Nanobody designs against a VapC family toxin

The target was a type II toxin-antitoxin system VapC family toxin from Cytophagales, possibly a single domain of the protein.

Target sequence: MTLMRLWMISRTICKCMKYLLDMHVLLWLLEDDTLIPVETLINLKKPVNRLSVSIVSIWEIGIKQSLGKLSLTRSIQDIINELPNLSIALMPILPTHIIELTKLPFHHHDPFDRLLIAQSLSEGLTVVSKDAYFPLYSISVKWK

Starting nanobody, numbered sequentially along the chain: EVQLVESGGGLVQAGGSLRLSCVASGIDVSITALAWYRQPPGNERDWVATIFAFIIQYADSVKGRFTVSRDNAKNTLYLQMNSLEPEDTATYYCWDNILKIWGQGTLVTVSS

In silico complex, binder last:
Amino acid sequence: MTLMRLWMISRTICKCMKYLLDMHVLLWLLEDDTLIPVETLINLKKPVNRLSVSIVSIWEIGIKQSLGKLSLTRSIQDIINELPNLSIALMPILPTHIIELTKLPFHHHDPFDRLLIAQSLSEGLTVVSKDAYFPLYSISVKWK
Amino acid sequence: EVQLVESGGGLVQAGGSLRLSCVASGIDVSITALAWYRQPPGNERDWVATIFAFIIQYADSVKGRFTVSRDNAKNTLYLQMNSLEPEDTATYYCWDNILKIWGQGTLVTVSS
């Protein structure tokens, strides 16, 4: 196989995906990744792919943990400290995300989900989630 | 434990105003995601408004007439309803989106 053929094959099949994880996918990666479909997990672990989680998901975890509604024993600080070890970027809320949120149709009314959808549209991300509502929006979703 | 208790419903004439209250216990209204829903007689529960942090969103049918606010000192969510119409007749519910819990509801009847 010539270098030209290897280069052409690499360019045509090499696709760098930018993923936005929902809260549950983040927690499964931290605790038990067997709950993630094998094909999805393989894609999440590819070094060329970029993973992110929203500060909104950290907010949701923090509230649920403070109320004893999560089965996790690690603290919110431990979760934040682990993100670099998994090469997961923590995404803030930007004004462009809020502008996009105001344009979204109401297929459902969950404000955490709707903000993730707005962020994915604004930043060109593929959402990783099993939630049945995400595919109803005009976004890219990875699950399976 | 965590509870949401609505109040302030009643009978009002068209064009009138009411303020509904949702008193929360066991969760801080300033950090959770709260919403108002309503169920008209014989119909399904419809979304009215959501408040989460600095973000407030309204259903098109109530924009400009209804206002959501919070009083953090009283741990209370409000729905100020102005220019009420007979089609606003419903049982109004408070909802916590993080915990997925409902209040008991408060009945609003708007007569012509």

All structures and binding changes here came from a computational model of the interface, and none was measured.

Design 1. The swap N97G removed the side chain of a binder CDR3 asparagine that lay against D110 and P111 of the target. Compared with the incumbent, at this point the starting nanobody, it was predicted to bind worse. The variant could not be placed reliably on the target, so its contacts were unknown. Glycine may have both given up the polar contact surface beside D110 and made CDR3 more flexible. The swap was dropped.

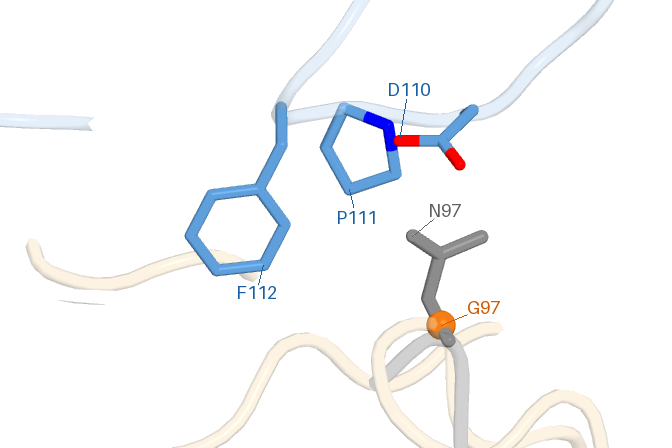
N97G with target residues D110, P111 and F112, showing the old side chain in gray, the new one in orange and the target's residues in blue. Only one of the repeated predictions is pictured each time, with dashes for its possible hydrogen bonds; the text goes by what most predictions agree on, which may be fewer bonds.

Design 2. L99P changed a binder CDR3 leucine that rested against target residues L67 and K69. With this variant, binding was expected to decrease relative to the incumbent. No dependable bound structure emerged. Proline restricts the backbone and has a short reach, so it may have bent the loop or fallen short of L67 and the hydrocarbon stem of K69. L99 stayed.

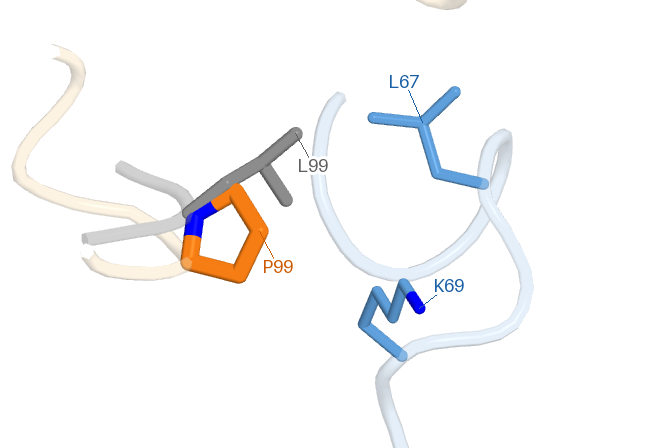
L99P, laid onto the earlier design's pose, with target residues L67 and K69.

Design 3. Q57N shortened a binder CDR2 glutamine that touched the target's L101 and F106. In silico, the swap lowered affinity for the target. The model left the variant's position uncertain. Asparagine keeps the amide but is one methylene shorter, which suggested that this position needed length to meet the target. The incumbent kept Q57.

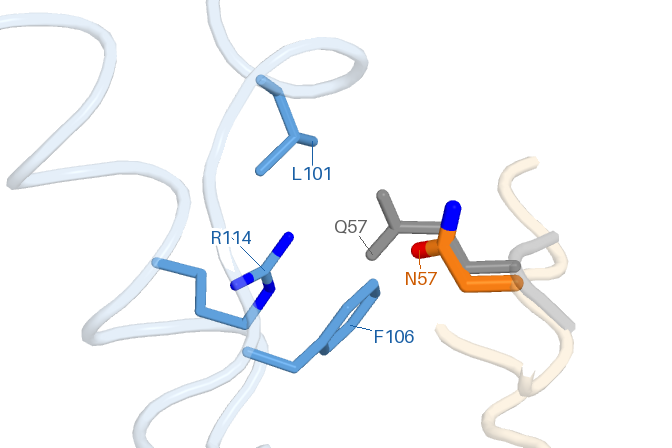
Q57N with target residues L101, F106 and R114.

Design 4. I31L and F52Y were made together. The binder's I31, in CDR1, contacted target I63 and formed a backbone hydrogen bond to target W59, while F52, in CDR2, sat against the target's W59, P111 and F112. Against the incumbent, the pair came out worse in the prediction. There was no trustworthy complex to inspect. Moving the branch point at 31 or adding a hydroxyl at 52 could each have disturbed the fit around W59, and this design could not separate them. Neither was kept.

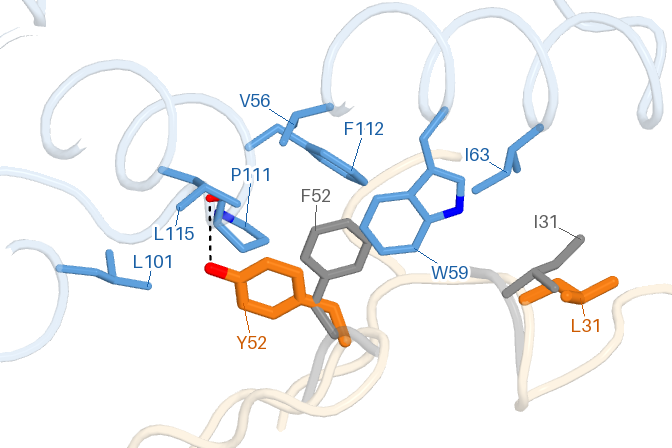
I31L and F52Y with target residues V56, W59, I63, L101, P111, F112 and L115.

Design 5. This design combined G26R in CDR1 with I98F in CDR3. The binder's G26 only grazed target L67, whereas its I98 was set against the target's I63, K64 and F112. Once both swaps were included, binding was expected to fall below the incumbent's. The binding mode was left unresolved. A phenyl ring may have been too large for the space at 98, or arginine may have strained a backbone suited to glycine, but neither was tested alone. Both were discarded.

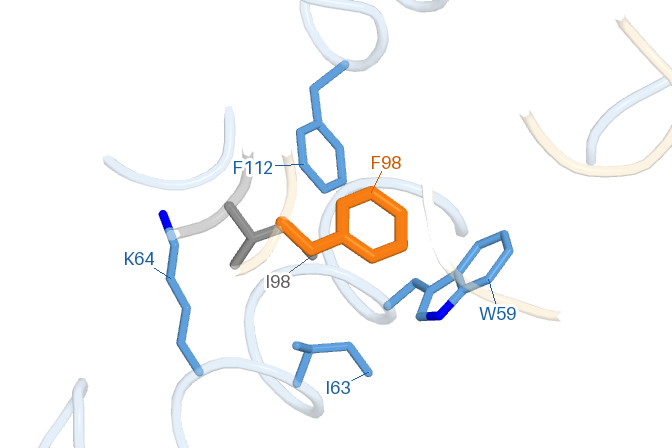
I98F with target residues W59, I63, K64 and F112.

Design 6. T50F put an aromatic ring in place of a small binder CDR2 threonine that contacted target P111. The computed effect was a drop in affinity. The model found no convincing placement for the variant. Threonine already reached P111, so a much larger side chain probably had too little room between the two proteins. T50 was retained.

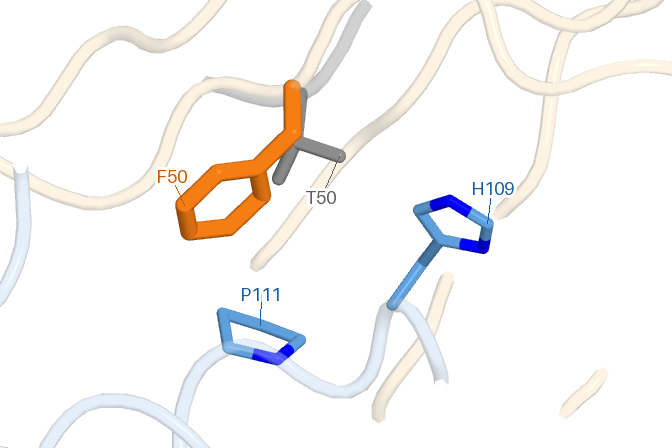
T50F with target residues H109 and P111.

Design 7. F52Y was made alone, adding a hydroxyl to the binder ring that met the target's W59, P111 and F112. Set against the incumbent, it was predicted to be worse. Its bound arrangement was again uncertain. The hydroxyl may have crowded this largely nonpolar patch or been buried without a partner. F52Y could therefore have accounted for design 4 on its own, leaving the effect of I31L unknown. The incumbent was unchanged.

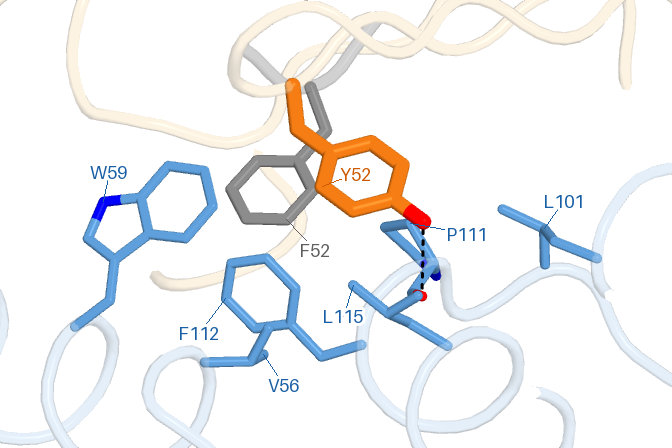
F52Y with target residues V56, W59, L101, P111, F112 and L115.

Design 8. F52L replaced the same binder ring, lying against target W59, P111 and F112, with a branched aliphatic side chain. For this variant, binding was expected to increase relative to the incumbent. L52 kept those partners, and the binder's I55 gained a contact with target L115. Leucine is still hydrophobic but less bulky, and it probably let CDR2 settle more closely onto the target. The F52L variant became the incumbent.

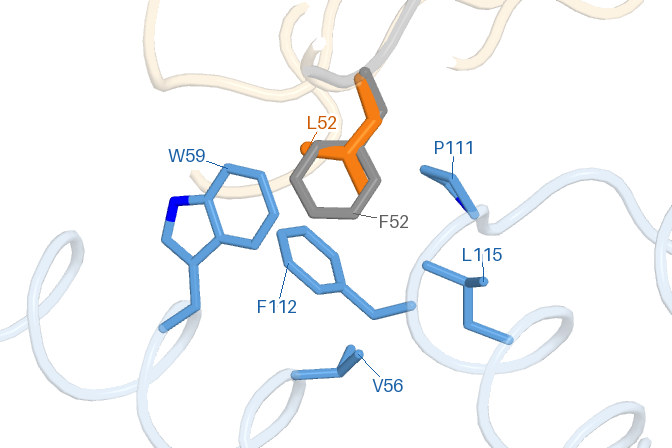
F52L with target residues V56, W59, P111, F112 and L115.

Design 9. Q57E exchanged an amide for a carboxylate. In the incumbent, the binder's Q57 lay along target L101 and F106 and also formed a hydrogen bond to target R114. In silico, the swap raised affinity. E57 preserved the contacts with L101 and F106 and made a salt bridge with R114. Glutamate has the same reach as glutamine, so the likely gain was an opposite charge beside the arginine at no cost in fit. Q57E was carried forward.

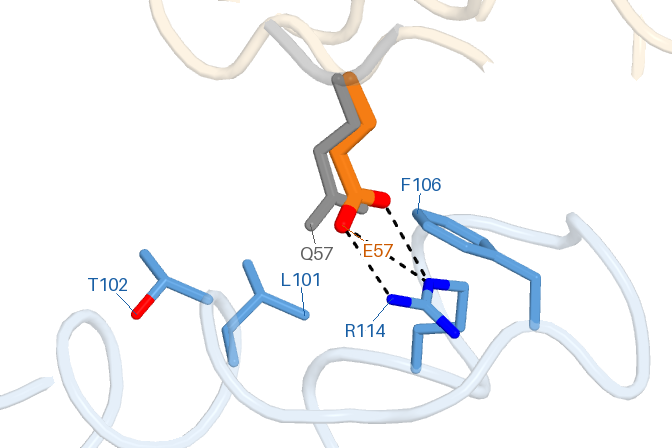
Q57E with target residues L101, T102, F106 and R114.

Design 10. E57S substituted a small neutral residue for the binder glutamate that paired with target R114 and touched L101 and F106. Relative to the incumbent, the prediction was worse binding. S57 still met F106 but lost L101 and the salt bridge. Taken with Q57N and Q57E, this suggested that the position needed a long side chain first and benefited further from a negative charge. E57 stayed.

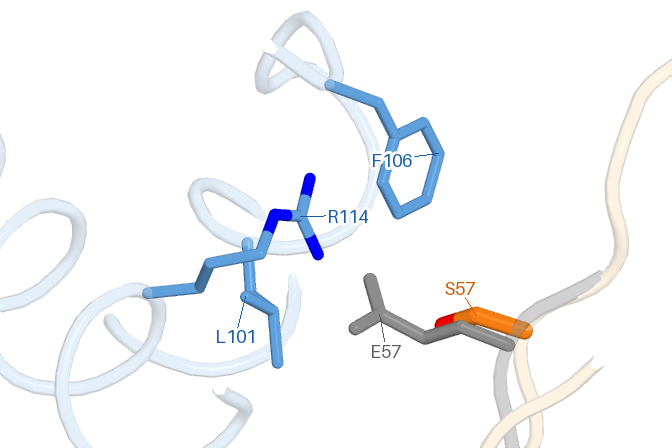
E57S with target residues L101, F106 and R114.

Design 11. A33G removed a binder CDR1 methyl group that pressed against the target's P111 and F112. With the swap in place, binding was expected to rise above the incumbent's. G33 made only faint contact with those residues, while the binder's I31 recovered a contact with target I63 that had been present at the start. The reduced contact at 33 did not itself explain a gain, but the extra room or backbone freedom may have let CDR1 seat better. A33G joined the incumbent.

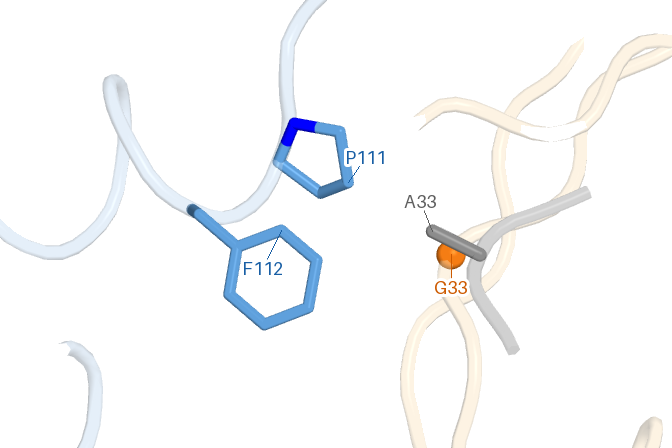
A33G with target residues P111 and F112.

Design 12. I55V trimmed one carbon from a binder CDR2 isoleucine that reached L101 and L115 on the target's helices. The modelled affinity went down. V55 merely brushed the target's I98 and L101 and no longer reached L115. Valine has similar chemistry and branching, so it was probably just too short to fill this hydrophobic site. I55 was kept.

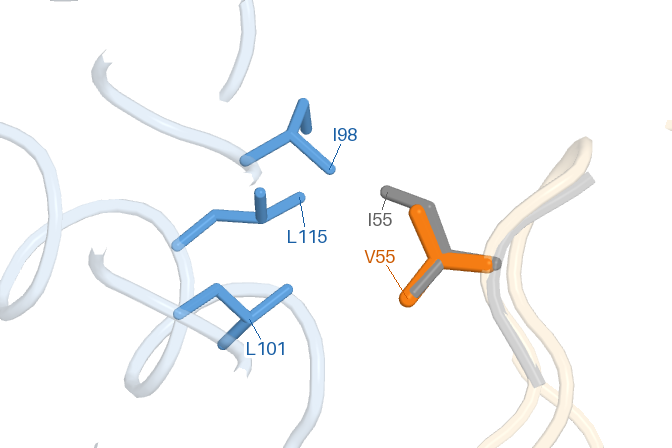
I55V with target residues I98, L101 and L115.

Design 13. A53G in CDR2 was paired with L99M in CDR3. The binder's A53 sat against target W59, and its L99 against target L67 and K69. Compared with the incumbent, the pair was predicted to bind better. G53 only skimmed W59, and M99 kept both of the leucine's partners. Elsewhere, binder I55 regained its contact with target I98 and E57 regained target L101, while binder N97 lost its packing against target D110. Glycine may have let CDR2 shift closer, or the flexible methionine may have fitted L67 and K69 more easily, but neither swap could be credited separately. Both were carried forward.

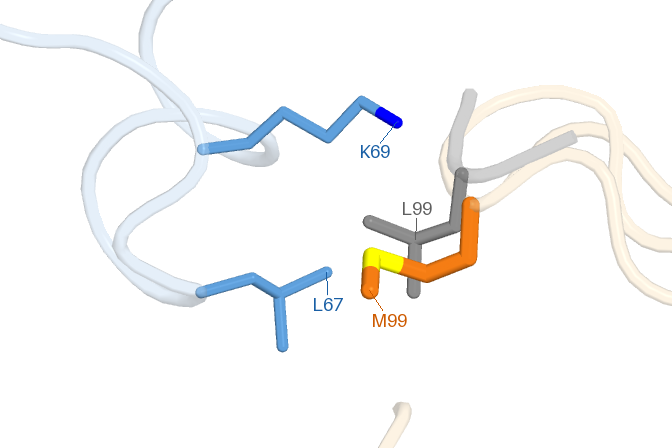
L99M with target residues L67 and K69.

Design 14. G26I and I55W enlarged residues in CDR1 and CDR2. The binder's G26 was at the fringe of the interface by target L67, and its I55 nestled among the target's I98, L101 and L115. With both swaps, binding was expected to decrease sharply relative to the incumbent. I26 made no consistent contact. W55 touched the target's I98, L101 and T102 but not L115, and binder E57 lost target L101. The indole may have been too large to sit where isoleucine did, displacing its neighbor, although losing glycine at 26 could also have contributed. Both swaps were rejected.

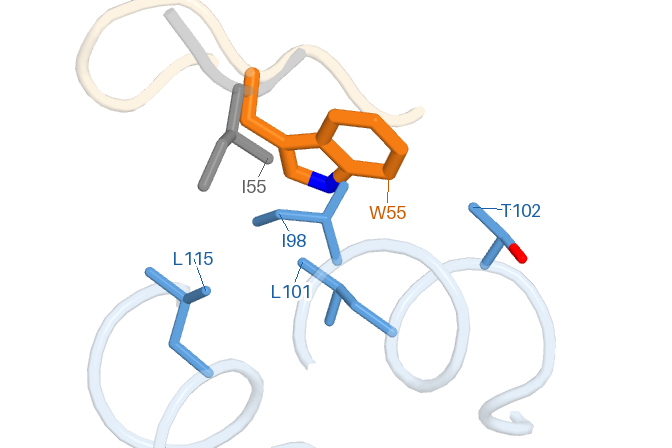
I55W with target residues I98, L101, T102 and L115.

Design 15. L52V shortened the binder leucine that faced target W59, P111 and F112. In silico, it lowered affinity by a large margin. V52 touched the same residues, and binder N97 even recovered its packing against target D110, so the contacts did not explain the loss. Valine may have filled the site too loosely, which would make leucine the best size between it and the bulkier phenylalanine and tyrosine. L52 remained.

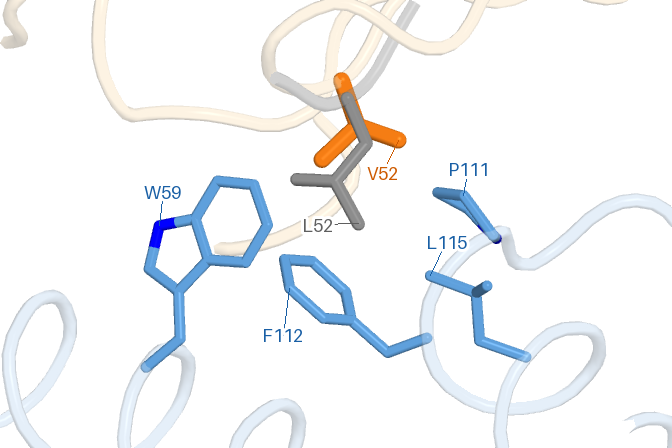
L52V with target residues W59, P111, F112 and L115.

The best overall was design 13, carrying A33G, F52L, A53G, Q57E and L99M. It was predicted to bind far better than the starting nanobody, with moderate confidence in the modelled interface.

Final sequence: EVQLVESGGGLVQAGGSLRLSCVASGIDVSITGLAWYRQPPGNERDWVATILGFIIEYADSVKGRFTVSRDNAKNTLYLQMNSLEPEDTATYYCWDNIMKIWGQGTLVTVSS

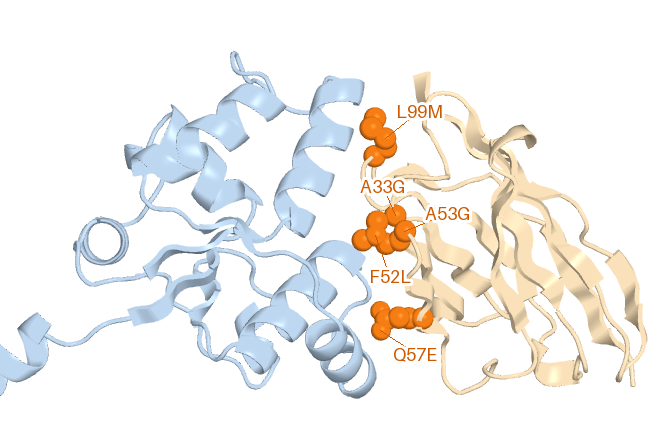
The whole final complex, with the target in pale blue, the binder in pale orange and the side chains that differ from the start as orange spheres.

On this target, the predictions favored closely sized hydrophobic side chains with acid-base pairs alongside. The target's W59, P111 and F112 suited leucine at binder position 52, and its I98, L101 and L115 suited isoleucine at 55. A long acidic residue at binder 57 could lie along target L101 and F106 and pair with R114. Glycine was favored at binder 33, as were glycine at 53 and methionine at 99 when introduced together.

The rest of the modelled interface rested on residues kept from the start. Binder I27, I31 and I98 covered the target's helical surface at L67, W59, I63 and K64, with I31 keeping its backbone hydrogen bond to W59. Binder W47 met target F106 and H109, and T50 met P111. Target D110 took a hydrogen bond from binder N97 and a salt bridge from K100.

The predictions argued against shortening the binder's side chains at 55 or 57, valine or tyrosine at 52, phenylalanine at 50, glycine at 97 and proline at 99. Larger residues at binder 26, 55 and 98 appeared only in paired swaps that scored lower, so the case against each was less certain.